Target, a RimJ/RimL family protein N-acetyltransferase from Actinomycetes: MIIVRPVSLDDADVLLEWRNDPATRAASLSTQPVDRDAHVEWLMRAIADPRRTLYIGELEGTAIGTIRFDAESDTDVEVSLTVAPRQRGKRLAGPLLKAGLALFSGDAAQNQRITARIREENAASRALFTSAGFVELGSADGVLTYALPPREVRTEAPS

Starting design, an 83-residue minibinder: MSKSEFEIKVILSIPSALAEYILKIIKLFLKLIEKAKSEKQAKRYVEDIEMVAKKYGKGDLKYELTVRKLKNGKFKAELKKIN

Computed backbone of the complex, before any changes:
Amino acid sequence: MIIVRPVSLDDADVLLEWRNDPATRAASLSTQPVDRDAHVEWLMRAIADPRRTLYIGELEGTAIGTIRFDAESDTDVEVSLTVAPRQRGKRLAGPLLKAGLALFSGDAAQNQRITARIREENAASRALFTSAGFVELGSADGVLTYALPPREVRTEAPS
Amino acid sequence: MSKSEFEIKVILSIPSALAEYILKIIKLFLKLIEKAKSEKQAKRYVEDIEMVAKKYGKGDLKYELTVRKLKNGKFKAELKKIN
Repeated sequence: MIIVRPVSLDDADVLLEWRNDPATRAASLSTQPVDRDAHVEWLMRAIADPRRTLYIGELEGTAIGTIRFDAESDTDVEVSLTVAPRQRGKRLAGPLLKAGLALFSGDAAQNQRITARIREENAASRALFTSAGFVELGSADGVLTYALPPREVRTEAPS
Repeated sequence: MSKSEFEIKVILSIPSALAEYILKIIKLFLKLIEKAKSEKQAKRYVEDIEMVAKKYGKGDLKYELTVRKLKNGKFKAELKKIN
């Protein structure tokens, strides 16, 4: 069972390790590792940012990924997740997403639409969010927008 | 600005279900306050603590955060549970 909890500064080193993963650095066009002091300062700002909620997922005490929620407006929140590089291929993304959605709460969450932006060629992410009850709303420039409607307007779907 | 000593007192409301994690975060920010280089920076960290406490839902635990500037120019931050 994956447990999700708020990220704290004690998570700085594991998050830095994931951020400095070679594939991630190559994608960012940076060959230099991120400085630890700069990373800690960035993390403190992210933790304190009222528009941003960062969770870390754990399986049997081991950190296995992150899921975060970024408010785009009073009514829209974007979700994104990352499975730790060494934990990929273990089918953890779905359980992580489910646990994060369950923990993300507050009175505003009942009126917020949760969205995800997914590259159209990313079949795994499309299946992931579809299985979690997200509905594809549209596309632009090769990016699909999926949404989970606000709790207030959601009706029980036939299963 | 008579009797103007730098002091901030705020009440934090923290949800008991997540208190362990939230207090750990807040205590690390207290250390940052004590290393602050200006009153403006210390006040900013207090605002950050208020956002952290608020972000995770309705709070049922109450804490008083007190921040004051010492005569040597450094800051002291204290967190006291009040219920």

The site joins two stretches of the target, Arg5 to Asp10 and Met44 to Tyr55. From the binder's first helix, Tyr21 rests on target Arg5 and Pro6, Lys24 forms a salt bridge with Asp10, Ile25 meets Ser8 and Ile47, Leu28 meets Leu9, and Phe29 and Leu32 cover Met44. From the second helix, Asp48, Met51 and Val52 lie over target Ile47, Ala48 and Pro50, while Lys55 hydrogen bonds to the target backbone. All structures and binding outcomes here are computed predictions, not laboratory measurements.

## Design 1: positions 21, 52 and 56

Arginine in place of Tyr21, alanine in place of Val52 and tryptophan in place of Tyr56 are together predicted to diminish binding. The original residues touch both stretches of the site, with loop residue Tyr56 lying on target Pro6 and Tyr55. The variant cannot be placed reliably, and no single mutation can be blamed.

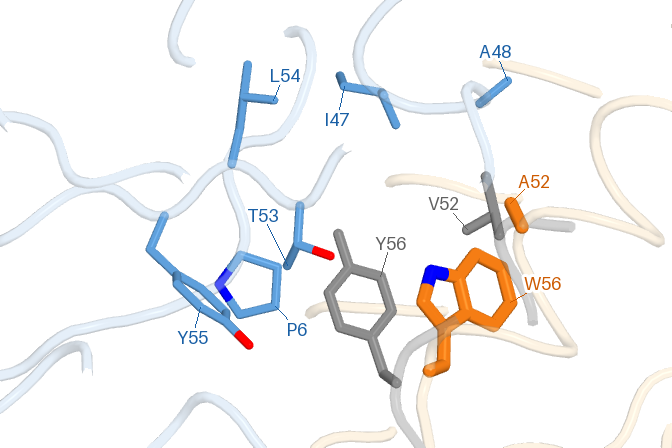
Tryptophan for Tyr56 and alanine for Val52, overlaid on the earlier pose near target Pro6, Ile47, Ala48 and Tyr55, with old side chains gray, new ones orange and target residues blue. Dashes in these pictures mark polar contacts in a single prediction; the description keeps to bonds found in a majority of the models.

## Design 2: position 32

Tryptophan in place of Leu32 is predicted to diminish binding. Leucine sits against target Met44, where a large, rigid ring may fit poorly, although the new pose is too uncertain to show this.

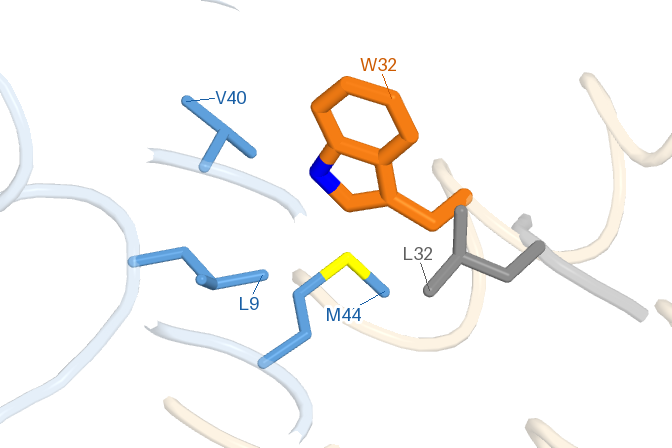
Tryptophan for Leu32, beside target Leu9, Val40 and Met44.

## Design 3: positions 18, 21 and 48

With phenylalanine in place of Leu18, proline in place of Tyr21 and tyrosine in place of Asp48, predicted binding diminishes. In the current lead, loop residue Leu18 grazes target Pro6, Tyr21 lies against it, and Asp48 meets Ala48. No dependable pose emerges for the variant. Proline lacks an amide hydrogen and may disturb the first helix, but its effect is not isolated.

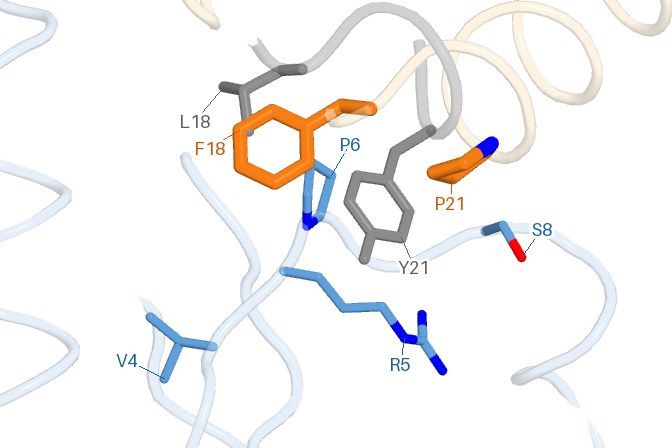
Phenylalanine for Leu18 and proline for Tyr21, near target Arg5, Pro6 and Ser8.

## Design 4: position 18

Lysine in place of Leu18 is expected to diminish binding. Leucine's faint contact with target Pro6 does little to explain this, and the lysine's location is uncertain.

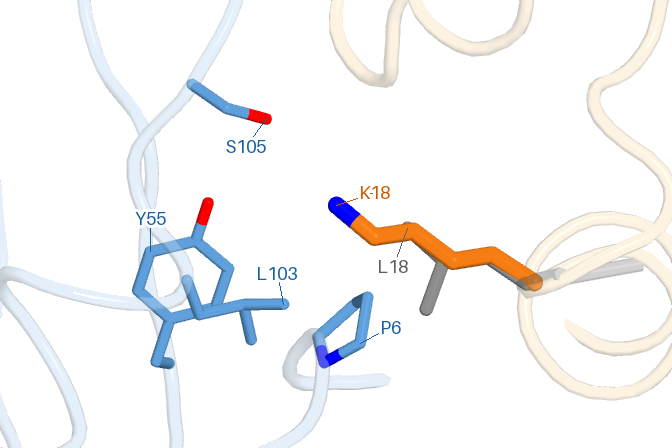
Lysine for Leu18, overlaid on the earlier pose near target Pro6, Tyr55 and Leu103.

## Design 5: positions 21, 49 and 61

This design has lysine in place of Tyr21, leucine in place of Ile49 and glycine in place of Leu61, and is predicted to diminish binding. Only Tyr21 had steady target contacts; Ile49 in the second helix and Leu61 in the second strand had none. Losing the ring or loosening the fold could be responsible, but the modelled complex is too doubtful to tell.

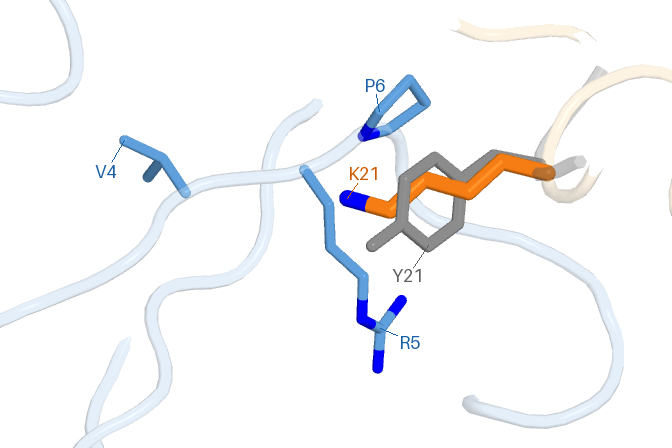
Lysine for Tyr21, overlaid on the earlier pose near target Val4, Arg5 and Pro6.

## Design 6: position 25

Leucine in place of Ile25 diminishes predicted binding. Isoleucine touches target Ser8 and Ile47, whereas the variant finds no convincing position. The two side chains are equal in size, so shape probably matters.

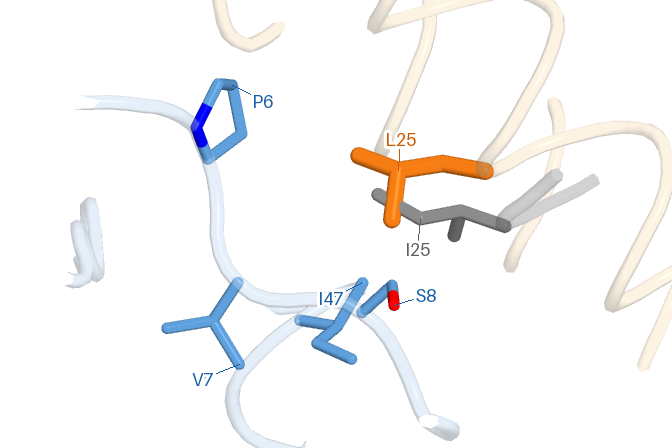
Leucine for Ile25, beside target Val7, Ser8 and Ile47.

## Design 7: position 32

Isoleucine in place of Leu32 is predicted to diminish binding. Branching nearer the backbone may suit the helix, or the contact with target Met44, less well. The new contacts cannot be assigned.

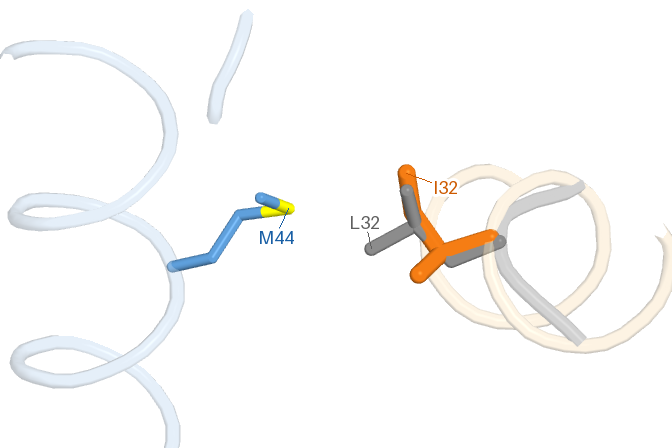
Isoleucine for Leu32, overlaid on the earlier pose beside target Met44.

## Design 8: positions 21, 24 and 28

Combining leucine in place of Tyr21, arginine in place of Lys24 and phenylalanine in place of Leu28 is expected to diminish binding. These first-helix positions face target Arg5, Pro6, Leu9 and Asp10. Removing one ring and adding another may spoil that fit, though no trustworthy pose is available.

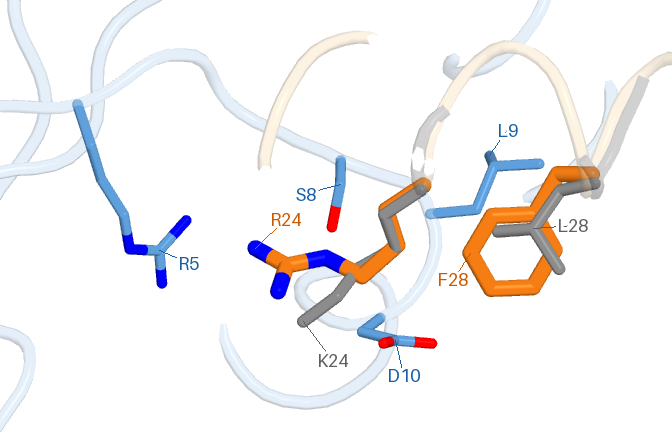
Phenylalanine for Leu28 and arginine for Lys24, overlaid on the earlier pose near target Ser8, Leu9 and Asp10.

## Design 9: position 24

Arginine in place of Lys24, on its own, is predicted to boost binding. The positive charge remains, but the salt bridge with target Asp10 becomes a glancing contact, while binder Tyr56 gains packing against target Thr53. These contacts do not clearly explain the gain, which does suggest that the other mutations hurt design 8. Arg24 is carried forward in the current lead.

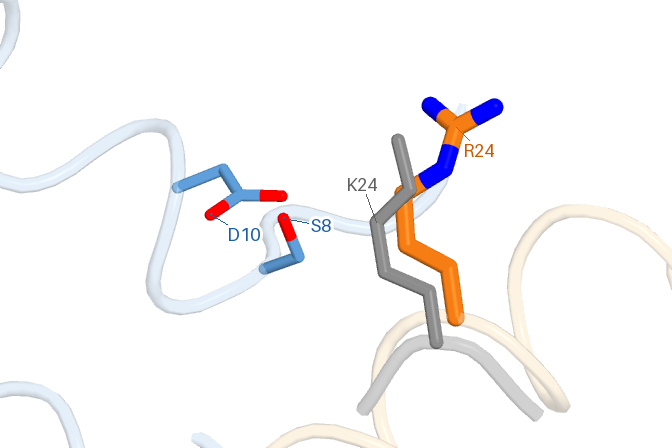
Arginine for Lys24, beside target Ser8 and Asp10.

## Design 10: position 52

Alanine in place of Val52 is predicted to diminish binding greatly. Valine reaches from the second helix to target Ile47, and with alanine the binder's placement becomes unreliable. A lone methyl group is probably too short to maintain this hydrophobic contact.

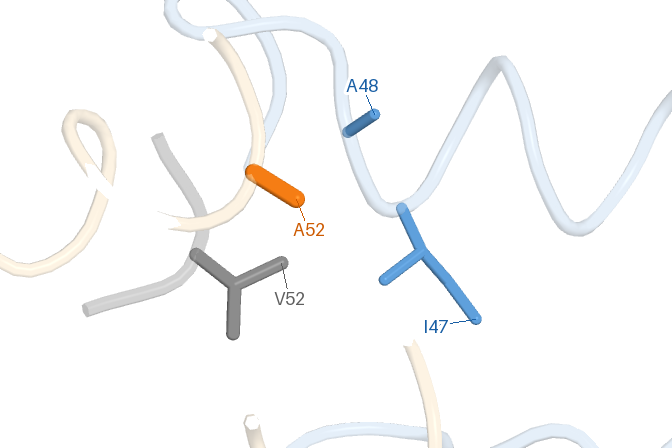
Alanine for Val52, beside target Ile47 and Ala48.

## Design 11: positions 25, 51 and 52

With leucine in place of both Ile25 and Met51, and alanine in place of Val52, predicted binding diminishes sharply. The original residues meet target Ser8, Pro50 and Ile47, respectively; the new arrangement is unresolved. The mutations at 25 and 52 were each unfavorable alone, so little can be concluded about Leu51.

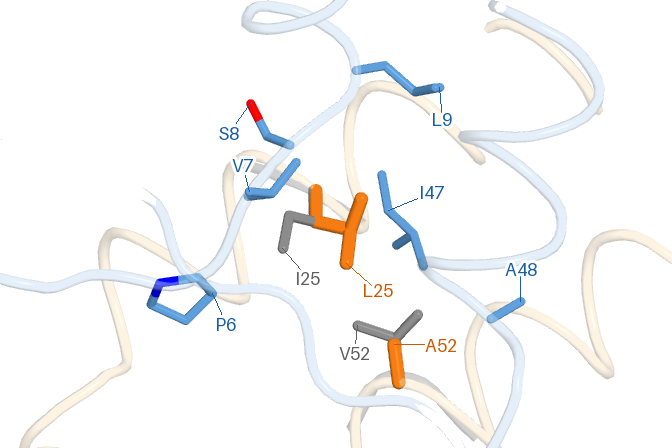
Leucine for Ile25 and alanine for Val52, overlaid on the earlier pose near target Ser8, Ile47 and Ala48.

## Design 12: positions 25, 32 and 51

Glutamine in place of Ile25, glutamate in place of Leu32 and asparagine in place of Met51 are predicted to boost binding greatly. Where isoleucine rested on target Ser8, Gln25 hydrogen bonds to the backbone of Val7 and lies against Ile47. Glu32 retains the contact with target Met44, plausibly through its methylene groups, and Asn51 retains that with Pro50. Binder Arg24 and Phe29 also gain contacts with target Ser8 and Ala48, respectively.

An amide can satisfy exposed backbone as neither isoleucine nor leucine can, which may contribute, but the gain belongs to the three mutations jointly. All enter the current lead.

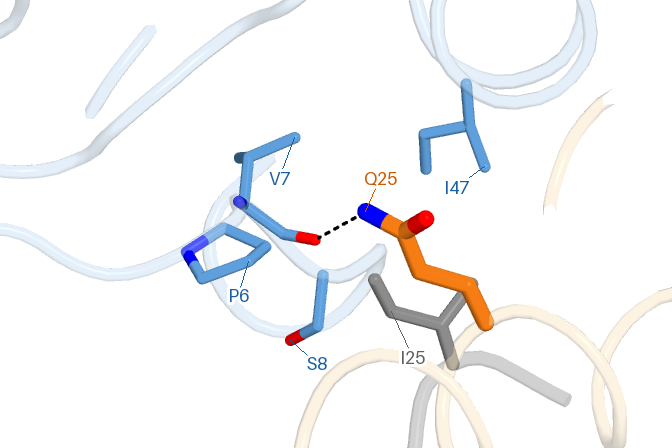
Glutamine for Ile25, beside target Val7, Ser8 and Ile47.

## Design 13: position 78

Lysine in place of Glu78 leaves predicted binding essentially unchanged. Neither residue makes lasting contact with the target from this third-strand position, which probably explains why reversing the charge matters little. The current lead keeps Glu78.

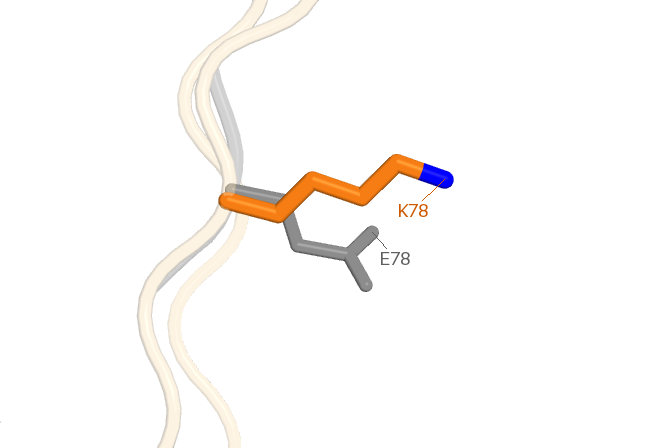
Lysine for Glu78, with no target residue near enough to draw.

## Design 14: position 58

Proline in place of Lys58 is predicted to boost binding. This loop position has no steady target contact before or after, but the pose shifts. Binder Tyr21 leaves target Arg5 and hydrogen bonds to the Val7 backbone. Gln25 trades its bond to that backbone for one to Ser8, and Arg24 exchanges packing on Ser8 for a salt bridge with Asp10. Proline may act indirectly, by restricting the loop after the second helix. It joins the current lead.

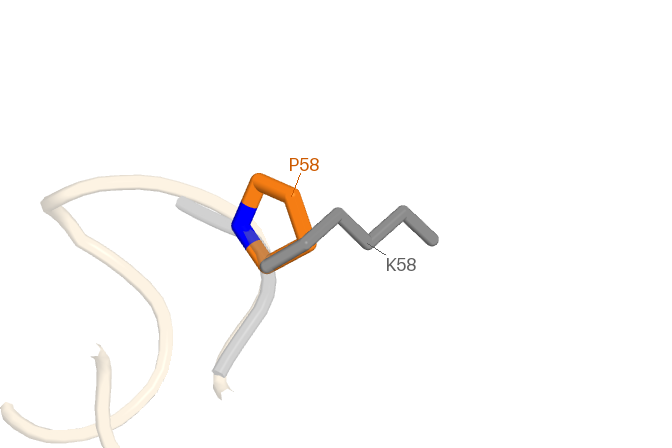
Proline for Lys58, with the old binder overlaid on the new pose and no target residue near enough to draw.

## Design 15: positions 25, 44 and 48

Isoleucine in place of Gln25, lysine in place of Arg44 and alanine in place of Asp48 are expected to diminish binding greatly. Ile25 still touches target Ser8 but loses glutamine's hydrogen bonds to Ser8 and the Leu9 backbone. On the second helix, Arg44 had packed against target Arg45 despite their like charges, whereas Lys44 has no steady partner. Ala48 gives up aspartate's salt bridge with Arg45 and only brushes the target's own Ala48.

The pose shifts too: binder Tyr21 returns to target Arg5 and loses its Val7 bond, and Leu28 and Phe29 lose some packing, although Asn51 gains contacts. The lost polar interactions are a plausible cause, but their shares cannot be separated. The current lead stands.

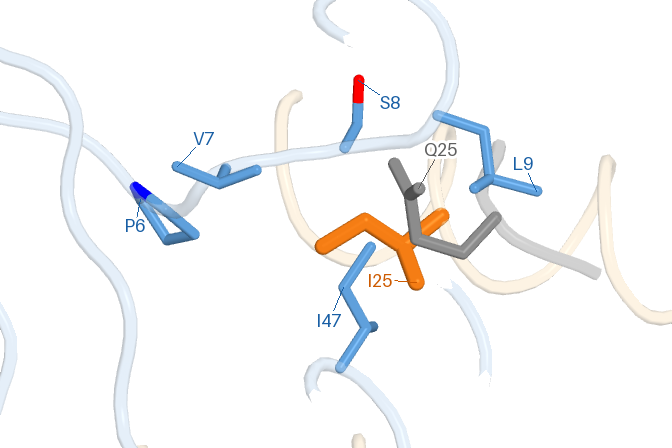
Isoleucine for Gln25, beside target Ser8, Leu9 and Ile47.

## What the target favors

Design 14 is the best overall, with Arg24, Gln25, Glu32, Asn51 and Pro58. It is predicted to bind far better than the starting design, and its interface is modelled with confidence.

Final sequence: MSKSEFEIKVILSIPSALAEYILRQIKLFLKEIEKAKSEKQAKRYVEDIENVAKKYGPGDLKYELTVRKLKNGKFKAELKKIN

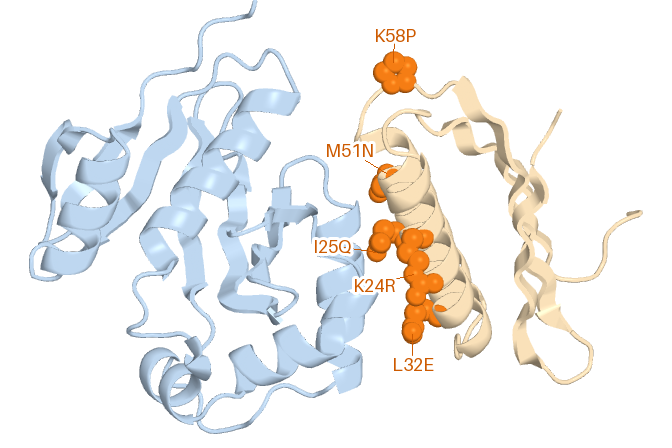
The whole final complex, with the target pale blue, the binder pale orange and side chains that differ from the start as orange spheres.

The predictions favor a hydrophobic center with polar partners around it. Binder Leu28, Phe29 and Val52 supply nonpolar bulk over target Leu9, Met44, Ile47 and Ala48, and Glu32 lies against Val40 and Met44. Along target Pro6 to Asp10, the favored binder offers an aromatic hydrogen-bonding residue at 21, an amide at 25 and arginine at 24.

On the second helix, Gln41 and Tyr45 hydrogen bond to target Glu41, Asp48 pairs with Arg45, Asn51 meets Ala48, and Lys55 bonds to the backbone of Ile47, Asp49 and Arg52, though none of these is tested alone. Away from the interface, proline is favored at 58.

The predictions argue against alanine at 52, leucine at 25, tryptophan or isoleucine at 32, and lysine at 18. Replacing Tyr21, Gln25 or Asp48 also looks unfavorable, although that evidence comes only from combined mutations.